The target was a protein containing a type IV Mrr restriction endonuclease domain, from Burkholderiaceae.

Target sequence: MTADTQYIDRVSRYDWPDITQLWDAVVTCATPGWDPGKALEYLVLKGFELSGAQVRWPYSVSLLDTSNIEQIDGLVYIAGISAMIECKDHSNLQSRTKRRIDFAPIAKLRNQLTRRPSTLIGCMFTSGDFTSAAKLMVNFTKPQTILCWNGQEIDECIRKRDFAFLMQSKYQACIERAEHYLETKSED

Starting minibinder: RRRRRLNLDEEDLEEIARELAEMFESGTYRETVRLDGGLYRVIAIVRYNPDDDSATVTIYIVEVR

Computed backbone of the complex, before any changes:
Amino acid sequence: MTADTQYIDRVSRYDWPDITQLWDAVVTCATPGWDPGKALEYLVLKGFELSGAQVRWPYSVSLLDTSNIEQIDGLVYIAGISAMIECKDHSNLQSRTKRRIDFAPIAKLRNQLTRRPSTLIGCMFTSGDFTSAAKLMVNFTKPQTILCWNGQEIDECIRKRDFAFLMQSKYQACIERAEHYLETKSED
Amino acid sequence: RRRRRLNLDEEDLEEIARELAEMFESGTYRETVRLDGGLYRVIAIVRYNPDDDSATVTIYIVEVR
Repeated sequence: MTADTQYIDRVSRYDWPDITQLWDAVVTCATPGWDPGKALEYLVLKGFELSGAQVRWPYSVSLLDTSNIEQIDGLVYIAGISAMIECKDHSNLQSRTKRRIDFAPIAKLRNQLTRRPSTLIGCMFTSGDFTSAAKLMVNFTKPQTILCWNGQEIDECIRKRDFAFLMQSKYQACIERAEHYLETKSED
Repeated sequence: RRRRRLNLDEEDLEEIARELAEMFESGTYRETVRLDGGLYRVIAIVRYNPDDDSATVTIYIVEVR
């Protein structure tokens, strides 16, 4: 039994309160019983599944030979959108100034998309935030499309019990206005 | 000039330059970028120097609005 099989079974009966509880653990970096980074991955995928998406859970694929293994965090199919999911967190950070994700993982996701049908988009998730450079550089990923969620946006999806609405909003902003990095702000 | 909505420090510029050099061949790349309620014209010039195996990246950012 692989660790991924264990995690899939663990979240199989989660509902939105379970997602909220897991999110609180992710935000506080207190996820005992999860390998590094796995809690966010399964949270996001389950959030999409509860929102009506067909989900492909984390898996590995051999590309050209057995020494060239590609790890995929997940895939989501909903509302005519096909998306490859990538989650990235700095859960081990000692305090500096900020816990921000740079462009490197977005560039990696872009490369994974180039090997797949052009209709597949990328979706990047962090419980923190992205660097200003990453927010700018996501405009340079064409012909690939990569949409990004920060921690406030993940929190909003959980509060609304709907991960699909924000994916649709970000994708529409990209299509209609060429706004590749749409950030919803919770100003109250 | 003032970039109130797009605030790039030296680390940001180094990240942008490094990533552009890794992604692109020598050339000029133009994007219109909508970010944080502002609209920007971004011009990136990548020049690969085969003599010393290095790359030079020049970045111009002009707020349109």

All structures and outcomes here were predicted rather than measured, and real binding may differ.

## Candidate 1

The binder's swaps were Leu8 to Phe, Glu19 to Asn and Leu35 to Val. On the target, Leu8 had touched Ser132, Glu19 Phe103, and Leu35 Lys135, Leu136 and Tyr181. This was a poorer predicted binder than the start. Phe8 added Leu136 and Asn19 kept Phe103, while the shorter Val35 traded Tyr181 for Ser132, possibly a costly loss of aromatic packing.

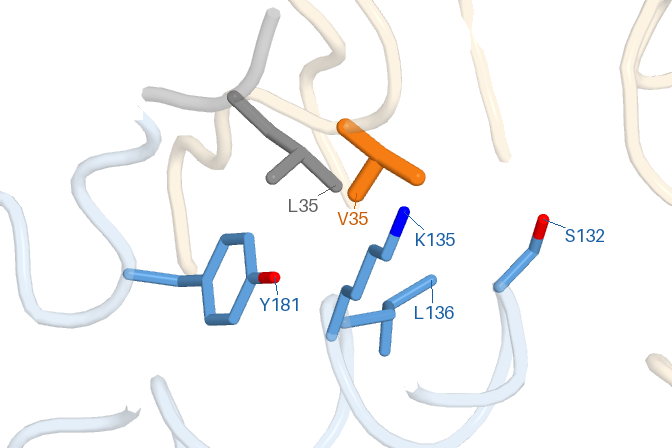
Leu35 to Val near Ser132, Lys135, Leu136 and Tyr181, with the old side chain gray, the new one orange and target residues blue. Only one of the repeated predictions is pictured each time, with dashes for its possible hydrogen bonds; some don't hold up in repeat predictions, and the text doesn't count them.

## Candidate 2

Binder Asp12, against the target's Ala133, became Leu. Glu31, which lay on target Phe140 and formed a salt bridge with Lys142, became Val. The candidate ranked far worse. The binder shifted, with Leu12 meeting Ser132 and Ala133, and Val31 meeting Asn139 and Phe140. Losing the salt bridge may have mattered, though neither swap was tested alone.

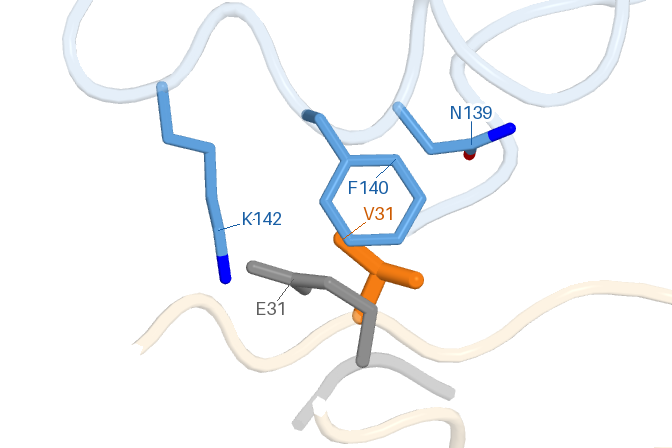
Glu31 to Val with target Asn139, Phe140 and Lys142.

## Candidate 3

Arg2 to His, at a binder position with no lasting contact, accompanied Glu19 to Asn, beside the target's Phe103, and Leu35 to Val, beside its Lys135, Leu136 and Tyr181. Together they were expected to hurt. His2 stayed free, Asn19 kept Phe103, and Val35 held only Lys135. Again, valine seemed too short to reach Tyr181.

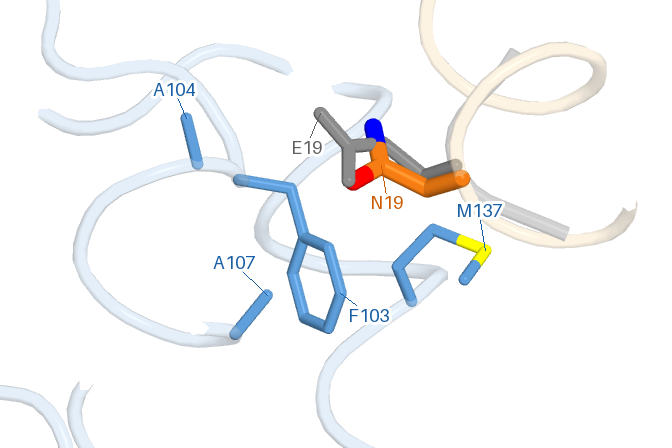
Glu19 to Asn with target Phe103, Ala104, Ala107 and Met137.

## Candidate 4

Next came Glu19 to Val, Tyr29 to Leu and Ile61 to Lys in the binder. Glu19 had rested on the target's Phe103, while Tyr29 only grazed Phe140 and Ile61 Leu136. This was a much poorer predicted binder, and it could not be placed reliably. Valine suits helices poorly, and lysine put a charge in a hydrophobic strand position, so the fold itself may have suffered.

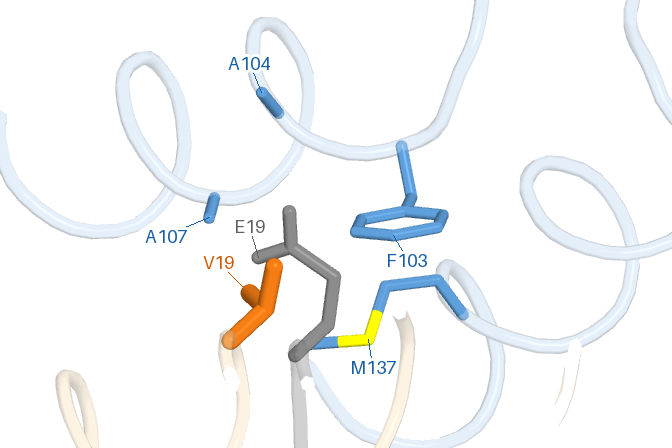
Glu19 to Val with target Phe103, Ala104, Ala107 and Met137.

## Candidate 5

The binder took Asn7 to Leu, Glu15 to Trp and Leu20 to Thr. Asn7 had brushed the target's Ser132, and Leu20 had lain against Met137 and Phe140. Glu15 had touched Asp102 and Ala133 and hydrogen-bonded to Thr131 and the Phe103 backbone. The result ranked far worse, with no dependable binding arrangement. Tryptophan probably could not replace those polar bonds, and threonine offered less hydrophobic surface.

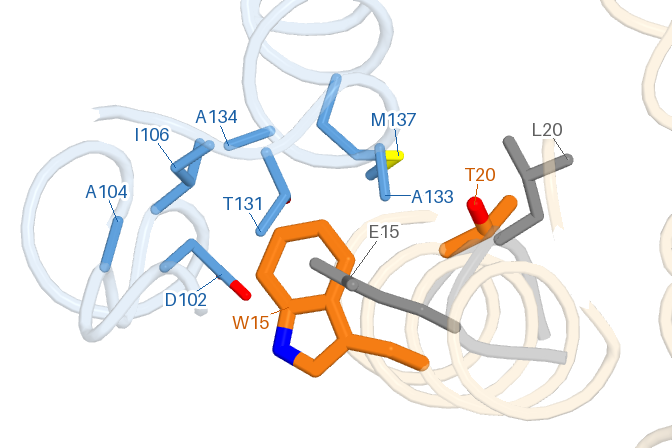
Glu15 to Trp and Leu20 to Thr, with target residues including Asp102, Thr131, Ala133 and Met137.

## Candidate 6

Binder Ile16, nestled against the target's Ala133, Leu136 and Met137, became Tyr, and Tyr29, at the edge of target Phe140, became Met. The pair was expected to hurt badly. The binder's position became uncertain, leaving no contacts to interpret, but a large ring with a hydroxyl may not have fitted the space isoleucine filled.

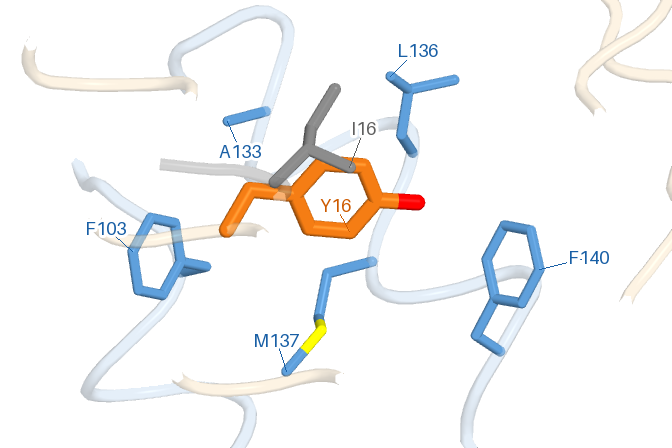
Ile16 to Tyr with target Phe103, Ala133, Leu136, Met137 and Phe140.

## Candidate 7

The binder's swaps were Glu19 to Asn, Leu20 to Phe and Glu63 to Arg. Glu19 had touched the target's Phe103, Leu20 its Met137 and Phe140, and Glu63 nothing consistently. This was a better predicted binder and became the running best, carrying all three swaps forward.

Asn19 now reached Met137 as well, Phe20 kept both partners, and Arg63 remained free. Binder Met23 gained Ala107, and Tyr29 settled against Phe140. A ring at position 20 plausibly filled this hydrophobic patch more fully, although no swap was isolated.

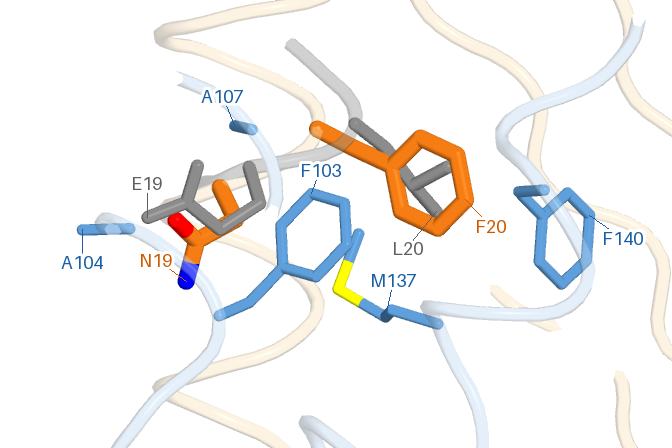
Glu19 to Asn and Leu20 to Phe with target Phe103, Ala104, Ala107, Met137 and Phe140.

## Candidate 8

Ile16 to Met and Phe20 to Ala changed binder residues that shared the target's Met137, with Ile16 also touching Ala133 and Leu136, and Phe20 touching Phe140. The candidate ranked worse than the running best. Met16 kept its partners, but Ala20 lost Phe140 and scarcely reached Met137, probably leaving a gap where the ring had been.

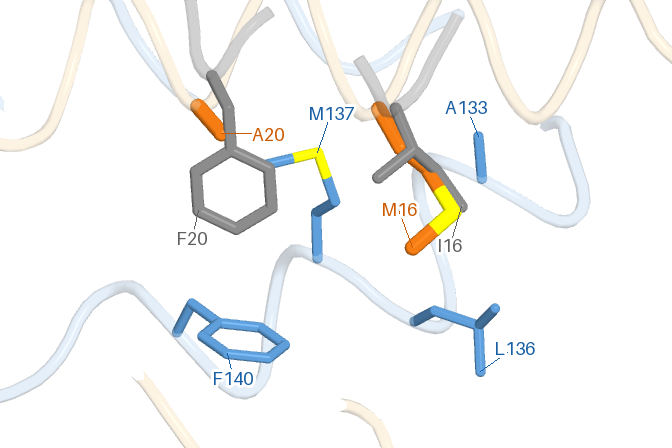
Ile16 to Met and Phe20 to Ala with target Ala133, Leu136, Met137 and Phe140.

## Candidate 9

Here the binder received Asn7 to His, Leu8 to Asn and Phe20 to Met. Asn7 had made a backbone hydrogen bond with the target's Ser132, Leu8 had leaned on that serine, and Phe20 on Met137 and Phe140. A much poorer predicted binder resulted. Both loop residues let go and Met20 kept only Met137, so weakening two regions at once was the likely cause.

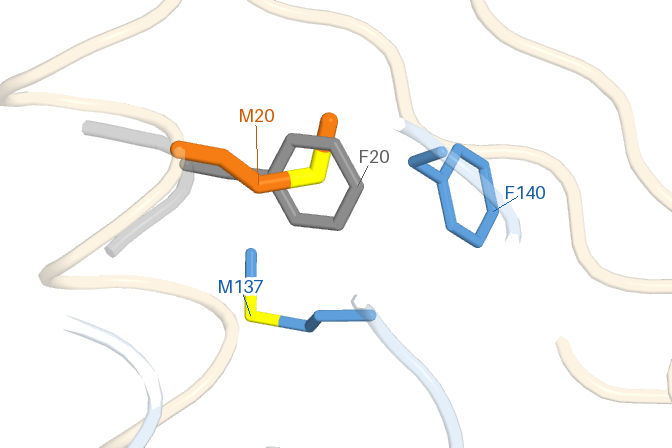
Phe20 to Met with target Met137 and Phe140.

## Candidate 10

Asp12 to Trp, Asn19 to Phe and Phe24 to Asn came together in the binder. Asp12 had skirted the target's Arg100 and Thr131 to Ala133, Asn19 had touched Phe103 and Met137, and Phe24 had lain on Phe140. The candidate ranked far worse and found no trustworthy placement. Crowding by the new rings, or the loss of aromatic packing at position 24, could have been responsible.

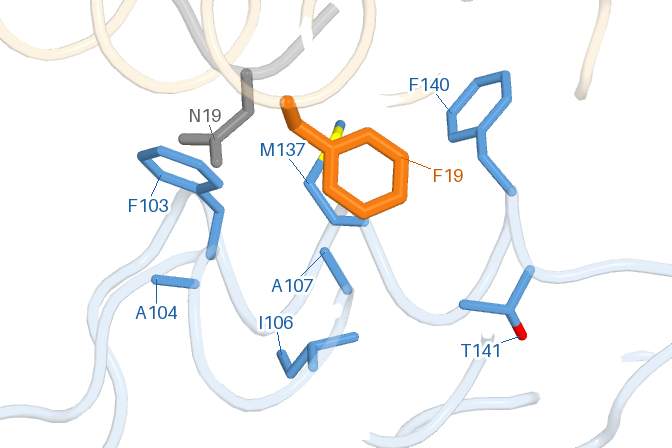
Asn19 to Phe with target residues including Phe103, Ala107, Met137 and Phe140.

## Candidate 11

Binder Asp12, loosely near the target's Ser132 and its neighbours, became Glu, and Met23, against target Phe103, Ala104 and Ala107, became Phe. The ranking was essentially unchanged, so the running best stayed. Glu12 hydrogen-bonded to Ser132 and Phe23 kept methionine's partners. However, binder Leu8 left Ser132 and Glu15 lost its bond to the Phe103 backbone, perhaps offsetting any gain.

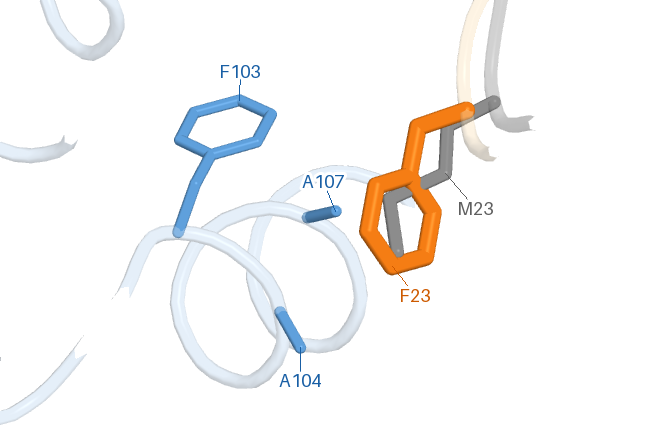
Met23 to Phe with target Phe103, Ala104 and Ala107.

## Candidate 12

Asp12 to Glu, on the fringe of the target's Ser132, was paired with Gly38 to Val, at a binder position with no steady partner. These swaps were expected to hurt. Glu12 bonded to the Ser132 backbone, Val38 stayed off the target, and binder Ile16 lost Leu136. The contacts explained little, though valine may have strained a backbone shape that glycine allowed.

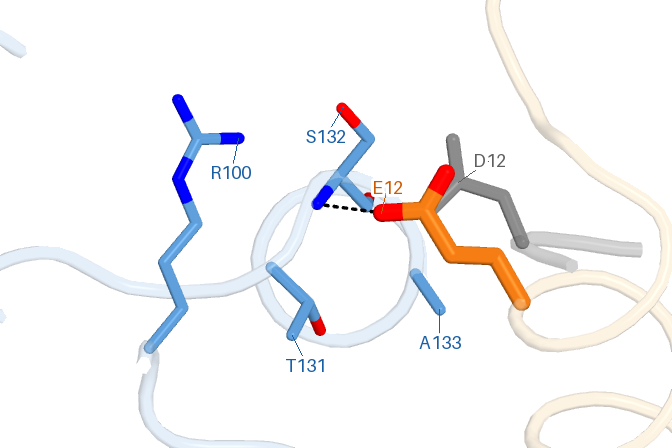
Asp12 to Glu with target Arg100, Thr131, Ser132 and Ala133.

## Candidate 13

Two binder loop residues changed: Leu8 to Tyr, beside the target's Ser132, and Phe24 to Tyr, against its Phe140. The candidate was a poorer predicted binder. Tyr8 added Leu136, Tyr24 exchanged packing for a hydrogen bond to the Phe140 backbone, and binder Leu35 lost Lys135. Hydroxyl groups may have been a poor fit for these largely hydrophobic contacts.

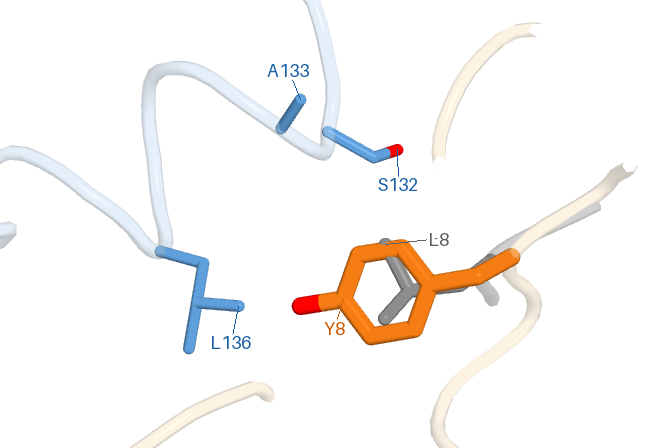
Leu8 to Tyr with target Ser132, Ala133 and Leu136.

## Candidate 14

The binder's swaps were Asp12 to Phe, Arg30 to Phe and Ile61 to Val. The old residues had only skimmed the target, around Ser132, Phe140 and Leu136 respectively. This candidate ranked about level with the running best and was not kept. Phe12 lay across Ser132, Ala133 and Leu136, but binder Leu8 lost Ser132, suggesting one contact had replaced another. Phe30 stayed marginal and Val61 lost touch.

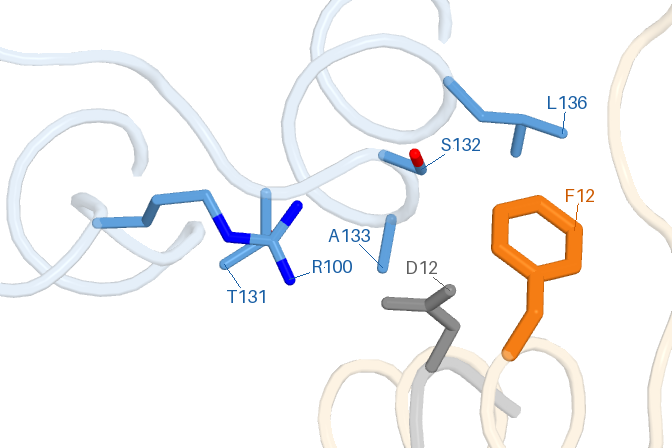
Asp12 to Phe with target Arg100, Thr131, Ser132, Ala133 and Leu136.

## Candidate 15

Arg1 to Asn, at the binder's free end, joined Leu8 to Phe and Asp12 to Glu. Leu8 had touched the target's Ser132, which Asp12 only brushed. The swaps were expected to make little difference and were not retained. Asn1 stayed free, Phe8 added Leu136, and Glu12 bonded to Ser132. Binder Ile16 lost Leu136 and Glu15 its Phe103 backbone bond, so gains and losses may have balanced.

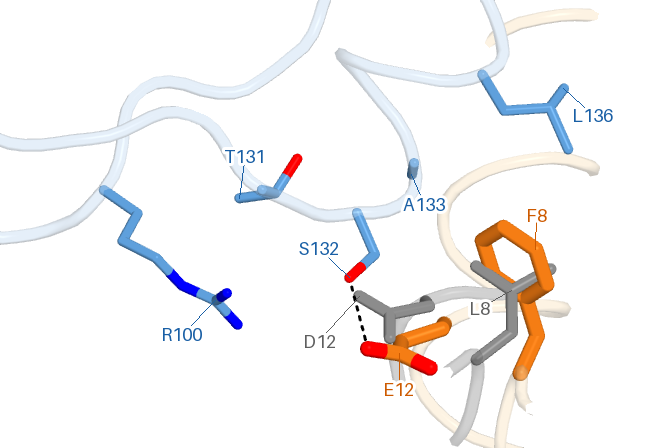
Leu8 to Phe and Asp12 to Glu with target Arg100, Thr131, Ser132, Ala133 and Leu136.

## Candidate 16

Binder Leu8, against the target's Ser132, and Met23, against its Phe103, Ala104 and Ala107, both became Phe. The candidate ranked better, and the running best now included both swaps.

Phe8 extended to Leu136 and Phe23 kept the same partners, although binder Glu15 lost its Phe103 backbone bond. The rings probably covered more hydrophobic surface on either side of the central patch. Each had appeared alongside Glu12 without a gain, so either they worked together or Glu12 had masked their benefit.

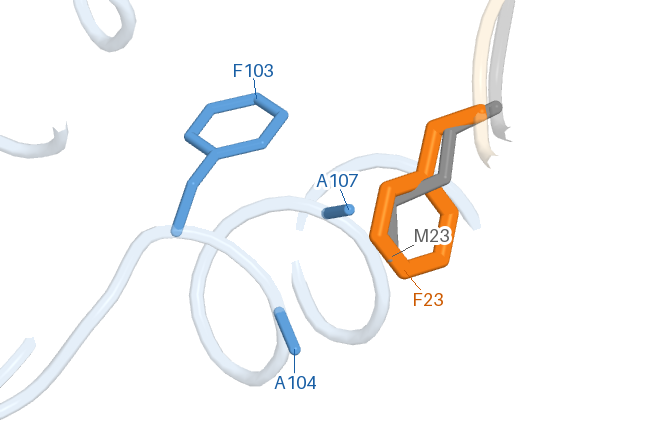
Met23 to Phe with target Phe103, Ala104 and Ala107.

## Candidate 17

Phe20 to Met altered the binder's contact with target Met137 and Phe140, and Leu35 to Glu its contact with Lys135 and Tyr181. This was a much poorer predicted binder. Met20 kept both partners, but Glu35 disengaged despite the nearby lysine. Along the same binder strand, Val33 lost Asn139 and Arg34 lost Arg177 and Glu179, suggesting that leucine had anchored this edge.

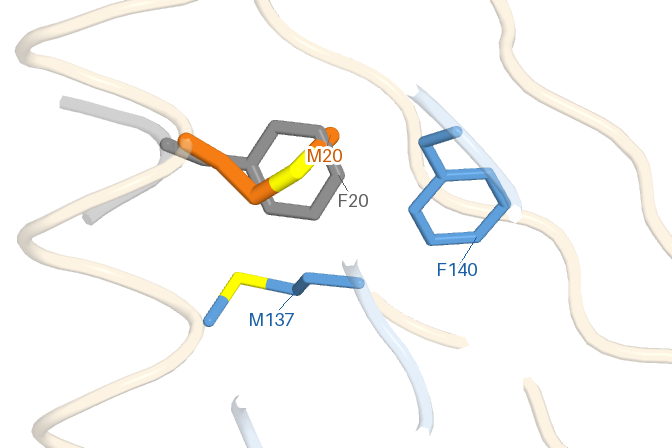
Phe20 to Met with target Met137 and Phe140.

## Candidate 18

Binder Glu15, which hydrogen-bonded to the target's Thr131 and lay by Ala133 and the like-charged Asp102, became Lys. Phe23, against target Phe103, Ala104 and Ala107, became Leu. The candidate ranked far worse. Lys15 lost the hydrogen bond and formed no salt bridge with Asp102, while Leu23 held only Phe103. Glutamate's bond may have been worth more than relieving the charge repulsion, though the lost packing could also account for the drop.

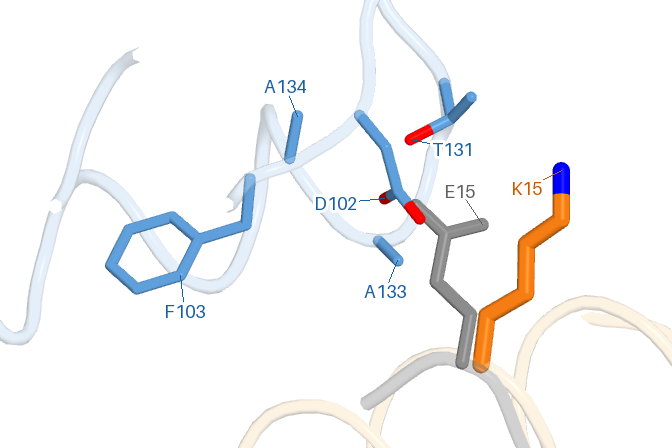
Glu15 to Lys with target Asp102, Phe103, Thr131, Ala133 and Ala134.

## What the predictions favored

Candidate 16 was the best overall, a better predicted binder than the start with a confidently modelled interface. It carried Leu8 to Phe, Glu19 to Asn, Leu20 to Phe, Met23 to Phe and Glu63 to Arg.

Final sequence: RRRRRLNFDEEDLEEIARNFAEFFESGTYRETVRLDGGLYRVIAIVRYNPDDDSATVTIYIVRVR

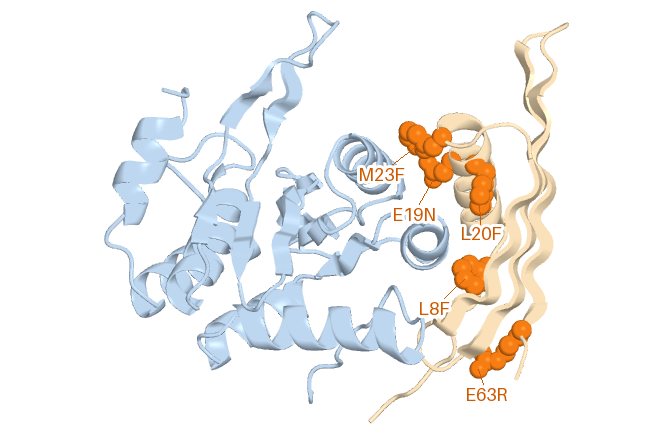
The final complex, with the target pale blue, the binder pale orange and side chains that differ from the start as orange spheres.

The predictions favored hydrophobic cover over the target's Phe103, Leu136, Met137 and Phe140. The binder supplied it with phenylalanines at 8, 20, 23 and 24, aliphatic Ile16 and Val42, and Tyr29, with the small, neutral Asn19 among them. Leucine at 35 was preferred, apparently for its reach to target Tyr181. At the margins, the favored designs kept binder Glu15 to hydrogen-bond with target Thr131 and Glu31 to pair with Lys142.

Swaps always came in groups, so the things to avoid are inferences: smaller or more flexible residues at binder position 20, polar groups at 8 or 24, a large ring at 16 or 19, a shorter or charged residue at 35, and replacing the glutamates at 15 or 31. Extra contacts from position 12 never brought a predicted gain.